Student: Here is a 63-residue minibinder, the starting design: MTEEEAIEALKKGEFTFIARSPLYSELTGIEASVEIYKDKDGNIIEFFIEEKDGEEIIFMLSN

Its target is a DUF1214 domain-containing protein from Pseudomonadota: MNAYTSDWSVVVVSDLAVPASLTRTRPDGELLDGSKHKYTLTFAAGELPPANAFWSVTMYDGATQLLVHNPIKRYLINSTMLPSLRKNADGSRTIYIQKDSPGKDMESNWLPAPDGPIYLAMRLYGPDDKALKGKCEVPPLARAD

The two are predicted to dock like this:
Amino acid sequence: MNAYTSDWSVVVVSDLAVPASLTRTRPDGELLDGSKHKYTLTFAAGELPPANAFWSVTMYDGATQLLVHNPIKRYLINSTMLPSLRKNADGSRTIYIQKDSPGKDMESNWLPAPDGPIYLAMRLYGPDDKALKGKCEVPPLARAD
Amino acid sequence: MTEEEAIEALKKGEFTFIARSPLYSELTGIEASVEIYKDKDGNIIEFFIEEKDGEEIIFMLSN
């Protein structure tokens, strides 16, 4: 797994605590900003994190690095929520990273973003130290607008 | 389980601790961490814990 493969940090968590580094930009250096853009994070059907791993994607306010208040009290999407996520026609799953709801049909896949800078963290609960050496690939955030 | 029920159970020591992932924001000076626990059924529960002015504020991240 690669802890830093895109515009955000990946934290691998084991039975021992591992310090996290959390940030912030697309690969081209553009800041993630929910006041300006909508984003998507898409996991292909065969490219989910390993079956033994627990993972989560957590949204933070990019200015404060605290949780983002939102009407559905959703702060993360994690691997246990996969059965509840709507799948695309090709079997992939898309998380909608945006300040406003993507509509009721896709609310299950909505990770509410701040009206301002975005700070995302992915955490992986791995069974061994191999995850710390960059064996987990993180799909890039795509701008959706 | 509601966030209030989960936080009460956490304070009573009803979950098994797995890991802590610390955060620090130089912008706010707030110390925070994500603490990861397992309940007796093996479900993973994540809490966001922040400390401000000697007060601890706990949020349930998973629901």

How does the binder sit?

Tutor: Every structure and effect here is computed from a predicted interface, not measured. The binder lays its strands against the target. Its L23, I30, F48, F59 and L61 cover a hydrophobic patch formed by target Y60, L66, L67, Y75 and L76. Binder I44 and E46 meet target F54, binder S21 and V34 meet target R123, and binder S25 and T28 reach the target loop around T64.

Student: In the first trial, is predicted binding tighter or looser after the binder swaps I30V/I44R?

Tutor: Looser. I30 rests on target L66 and I44 on target F54. The variant cannot be placed reliably, but shortening one nonpolar contact and charging the other plausibly weakens the packing.

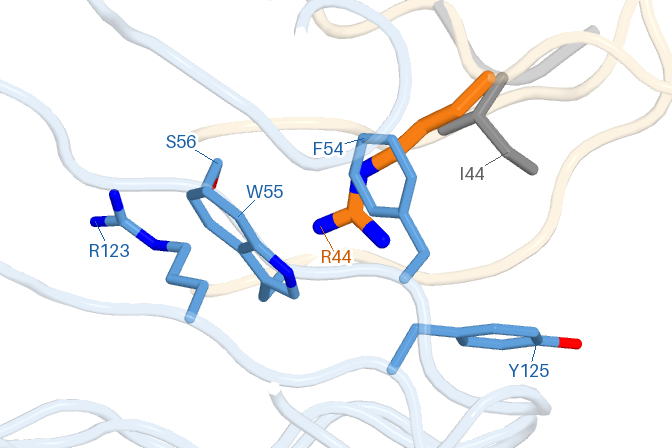
I44R is overlaid on the earlier pose near target F54 and Y125, with the old side chain gray, the new orange and the target's residues blue. Here and below, any dashes link polar atoms that lie close in one sampled model; a bond that most other predictions lack is treated as absent in the text.

Student: Does L23Q/E46W reduce predicted binding?

Tutor: Yes, it reduces it. L23 lies against target Y60, and E46 hydrogen-bonds to target S56. The new arrangement is uncertain, though glutamine is less hydrophobic than leucine, and tryptophan cannot accept a hydrogen bond as glutamate does.

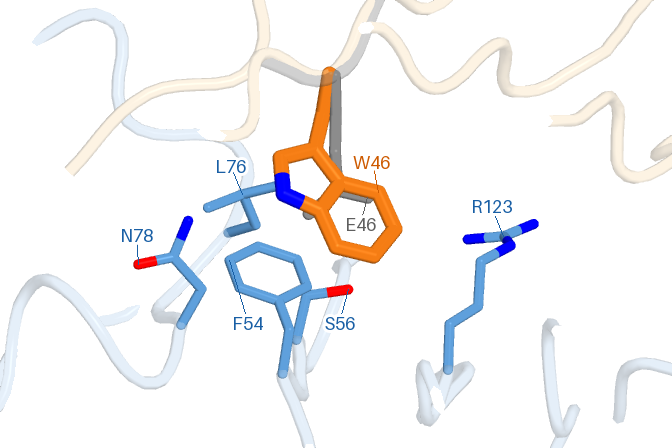
E46W is overlaid on the earlier pose near target F54 and S56.

Student: Could you tell me whether L23I/I36R/E50K/S62V is likely to hurt the interaction?

Tutor: Yes, it likely hurts it badly. Of the original four, only L23 has a substantial contact, with target Y60. With no dependable structure for the variant, the contacts don't explain so large a loss.

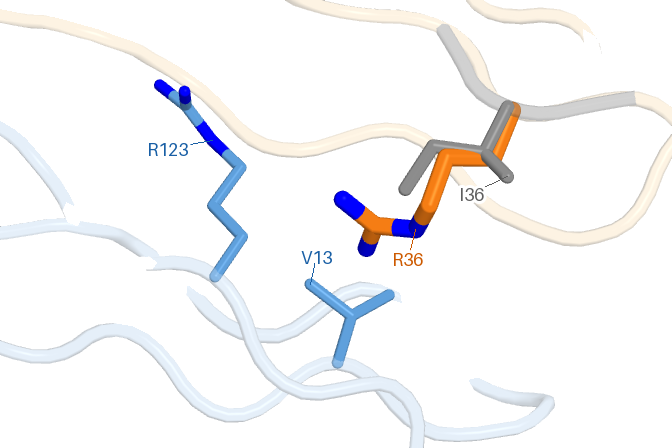
I36R is overlaid on the earlier pose near target V13 and R123.

Student: Could I18K/I44R/E46Q/E50N cost the binder some of its grip?

Tutor: Yes, the predicted grip loosens sharply. I18 rests on target Y125, and I44 and E46 on target F54. Where their replacements settle is unclear, but these rings may prefer nonpolar neighbors to lysine and arginine.

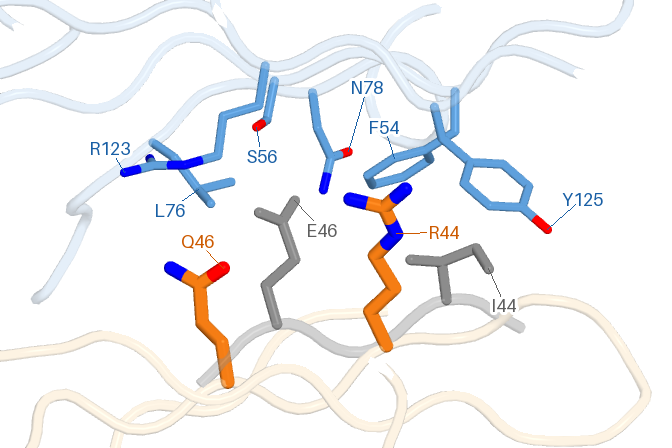
E46Q/I44R is overlaid on the earlier pose near target F54, S56 and R123.

Student: Tighter or looser binding after S21D/F47L/F48E/L61P?

Tutor: Looser, by prediction. F48 covers target Y60, L66 and L67, while L61 covers target L67, Y75 and L76. No clear pose emerges, but a carboxylate and a proline are probably poor substitutes on that greasy surface.

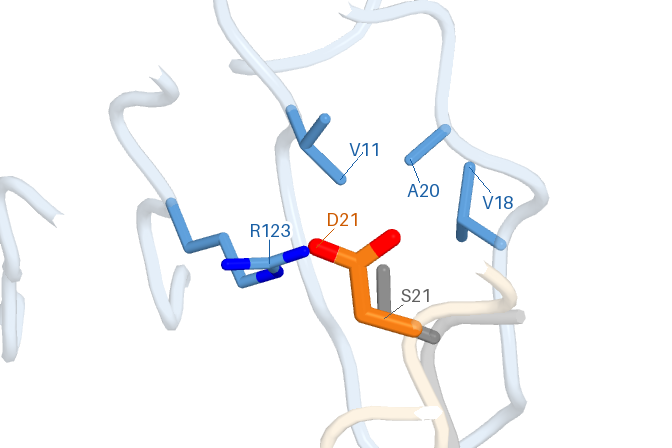
S21D is overlaid on the earlier pose near target A20 and R123.

Student: Does S21T/E50D reduce binding?

Tutor: Yes, it is predicted to. S21 hydrogen-bonds to target R123, and E50 only grazes target L66. Threonine's extra methyl might disturb that bond, though the variant's placement is too uncertain to tell.

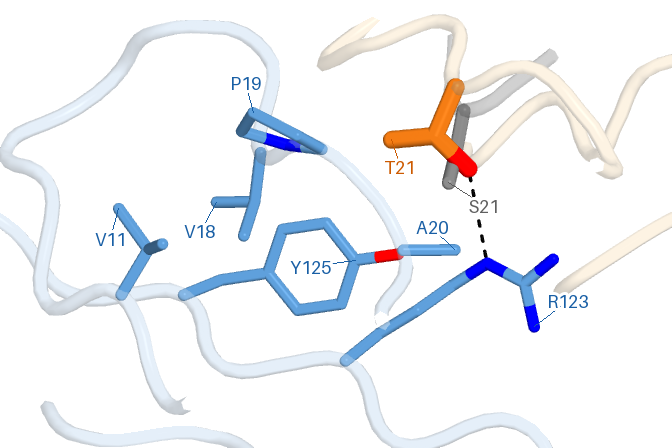
S21T is shown near target V18, R123 and Y125.

Student: Is P22Q/L61E likely to hurt the interaction?

Tutor: Yes, it likely does. P22 hardly reaches the target, whereas L61 nestles among target L67, Y75 and L76. Burying a charge there could be costly, although the new contacts are unresolved.

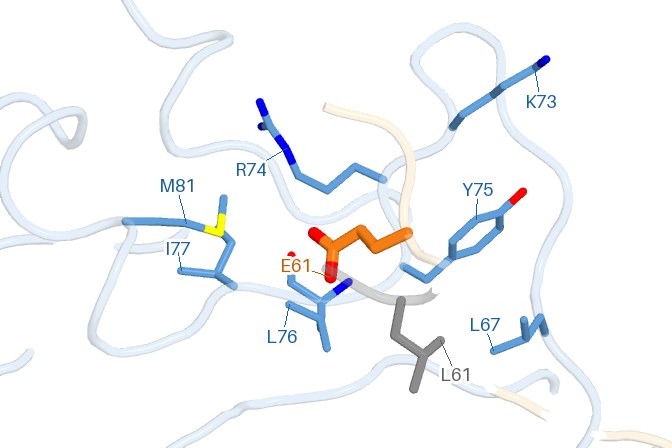
L61E is overlaid on the earlier pose near target L67, Y75 and L76.

Student: Could L23Y/L27K cost the binder some grip?

Tutor: No, the predicted grip tightens greatly, and this replaces the start as the working design. Y23 keeps leucine's contact with target Y60, adds packing against target Q65 and hydrogen-bonds to its backbone. Where L27 only brushed target A63, K27 lies along target A63, T64 and Q65, its backbone bonding to Q65. Binder R20 also gains a backbone bond with target V18. Together, the swaps seem to fasten the binder to the target's Q65 loop.

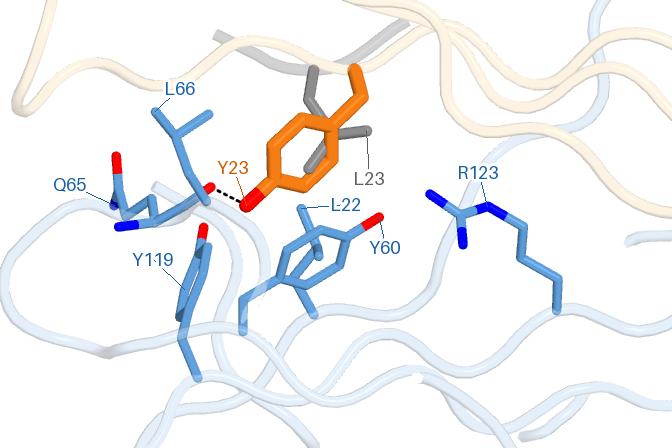
L23Y is shown near target Y60, Q65 and Y119.

Student: Tighter or looser after E26W/I36V/E50L/F59Q?

Tutor: Tighter, as modelled, so all four swaps join the working design. W26 keeps a backbone bond to target Q65 and trades glutamate's side-chain bond for packing against it. V36 still meets target F54 and Y125, Q59 still meets target L67, and L50 has no lasting contact. The binder shifts, giving up its bonds to target V18, and no single swap can take the credit.

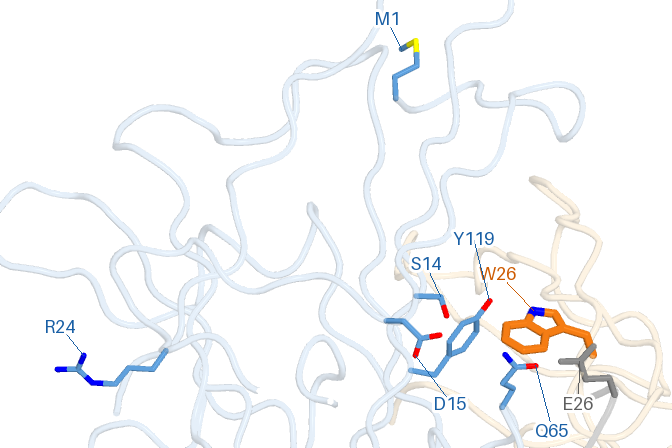
E26W is shown near target Q65 and Y119.

Student: Does I18L/Y23L/W26E/F48P reduce binding relative to that working design?

Tutor: Yes, predicted binding falls steeply, and the pose becomes uncertain. The swaps remove the Y23 and W26 rings from target Q65 and the F48 ring from the hydrophobic patch. Proline may also distort the binder's third strand.

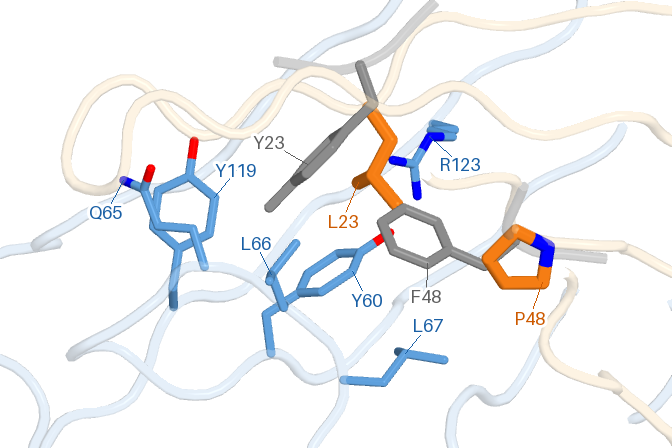
Y23L/F48P is overlaid on the earlier pose near target Y60, Q65 and L67.

Student: Would you expect A19S/I30E to hurt the interaction?

Tutor: Yes, it likely hurts a great deal. S19 touches target Y125 as alanine did, but E30 loses isoleucine's contact with target L66, and the binder shifts. That lost packing is the likelier cause, though the swaps aren't separated.

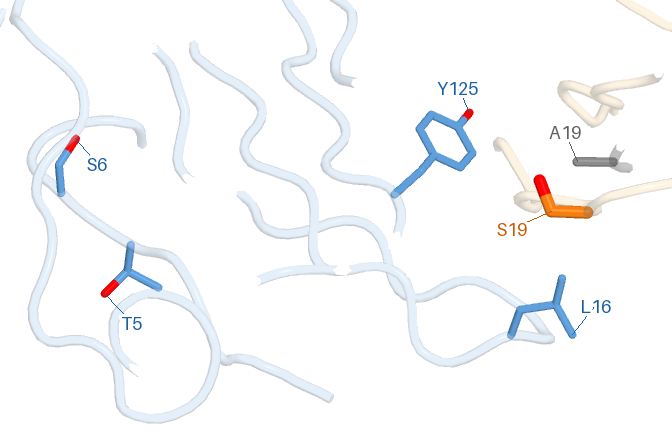
A19S is shown near target T5 and Y125.

Student: Could A19L/S62Q cost some grip?

Tutor: Yes, the modelled grip loosens. L19 stays against target Y125, and Q62, like serine, only skims the surface. However, binder S21 loses its hydrogen bond to target R123, and binder V34 its packing there, perhaps because the bulkier leucine nudges them away.

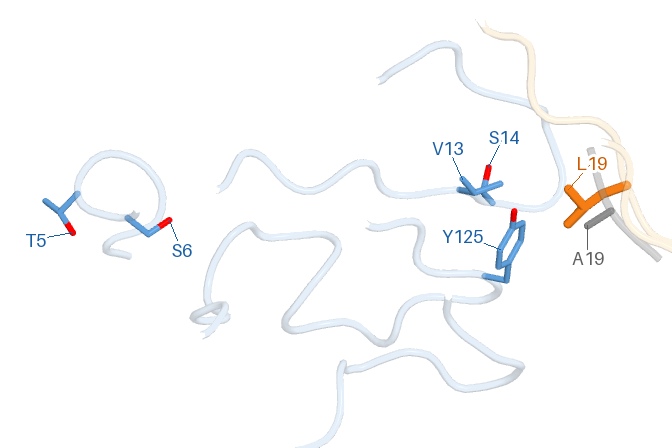
A19L is shown near target V13 and Y125.

Student: Tighter or looser after I18L/S21D/K27V/V36I?

Tutor: Looser in the prediction. L18 remains peripheral, and D21 turns serine's hydrogen bond with target R123 into a salt bridge. But V27 lacks lysine's bonds to target G62 and Q65, I36 loses target F54, and binder W26 stops packing against target Q65. Those losses apparently outweigh anything the salt bridge offers.

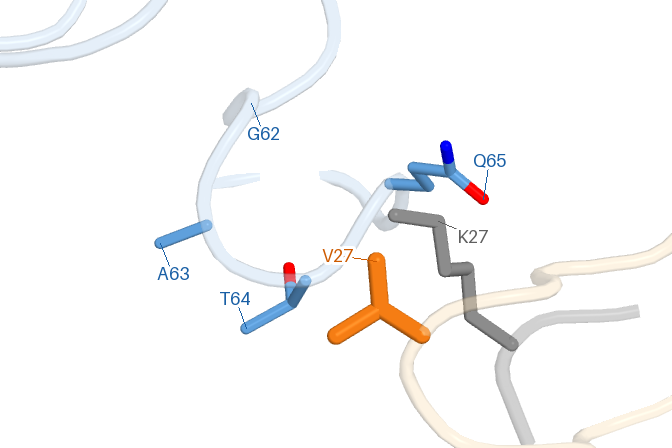
K27V is shown beside target G62, A63, T64 and Q65.

Student: Does Y23F/K38R/F48W/L61V reduce binding?

Tutor: Yes, the predicted drop is large. Without the hydroxyl, F23 loses the bond to target Q65's backbone, and it also leaves target Y60. W48 loses target L66, while V61 loses target L67 and the backbone bond with target Y75. R38 stays off the interface. Even conservative swaps, taken together, seem to spoil a close fit.

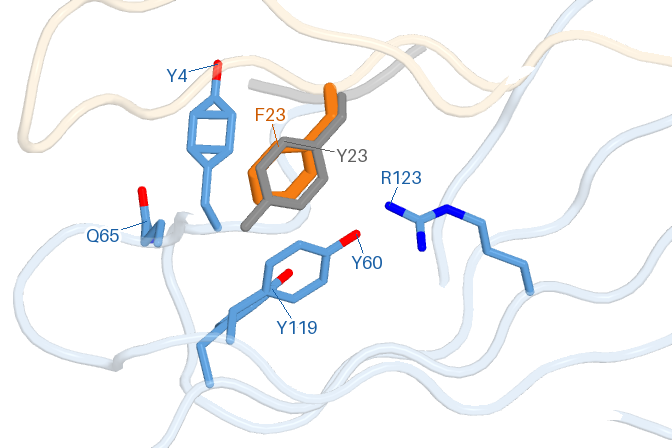
Y23F is shown near target Y60, Q65 and Y119.

Student: Is K27V/T28G likely to hurt the interaction?

Tutor: Yes, it likely hurts severely. V27 holds target Q65 but gives up lysine's contacts with target G62, A63 and T64, and G28 has no side chain to rest on T64. The binder shifts, and its S25 loses a bond to T64's backbone too. This suggests that holding Q65 alone is not enough.

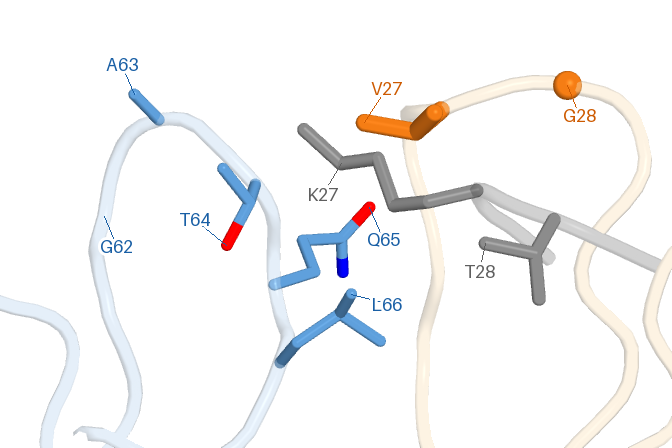
K27V/T28G is shown beside target G62 through L66.

Student: Could A19Q/K27Q/I44Y/L61W cost the binder some grip?

Tutor: Yes, the expected grip is far looser. K27 spans the target loop, while A19, I44 and L61 fit against target Y125, F54 and Y75, respectively. Enlarging those three may crowd the interface, but there is no trustworthy pose to confirm it.

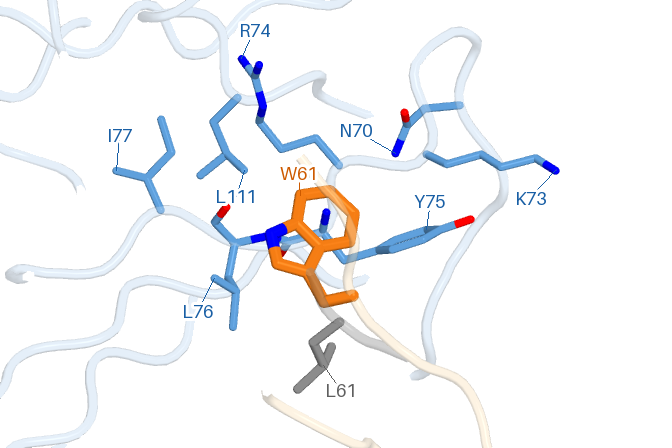
L61W is overlaid on the earlier pose near target Y75 and L76.

Student: Which design comes out best overall?

Tutor: The working design carrying L23Y/E26W/L27K/I36V/E50L/F59Q, predicted to bind far better than the start, with a confidently modelled interface: MTEEEAIEALKKGEFTFIARSPYYSWKTGIEASVEVYKDKDGNIIEFFILEKDGEEIIQMLSN

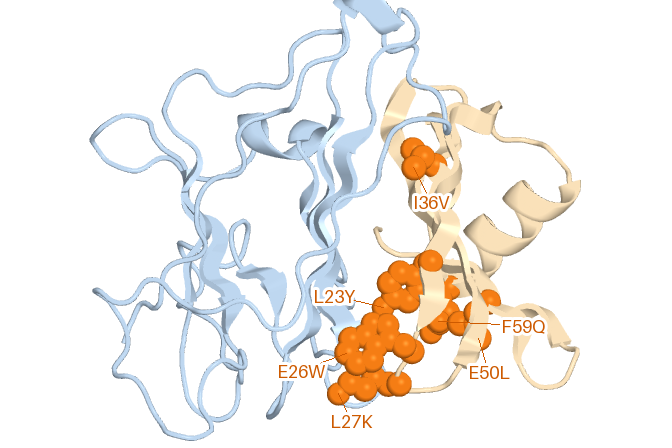
The final complex shows the target in pale blue, the binder in pale orange and the side chains that differ from the start as orange spheres.

Student: So what does this target want from a binder?

Tutor: The swaps always come in groups, so individual preferences are inferences. The predictions favor a thorough hold on the target loop from G62 to Q65. On the binder, that means tyrosine at 23 for both ring and hydroxyl, a long side chain that can hydrogen-bond, like lysine, at 27, and support from S25, T28 and possibly W26.

They also favor well-fitted hydrophobic side chains: binder I30, F48 and L61 on the target patch around L66 and L67, and binder V36 and I44 on target F54. Binder A19 and S21 seem best left small beside target Y125 and R123, while binder E46 supplies a hydrogen bond to target N78.

What they disfavor is charge at binder positions 30, 44, 48 and 61, proline or a change of size at 48 and 61, and shorter side chains at 23, 27 and 28.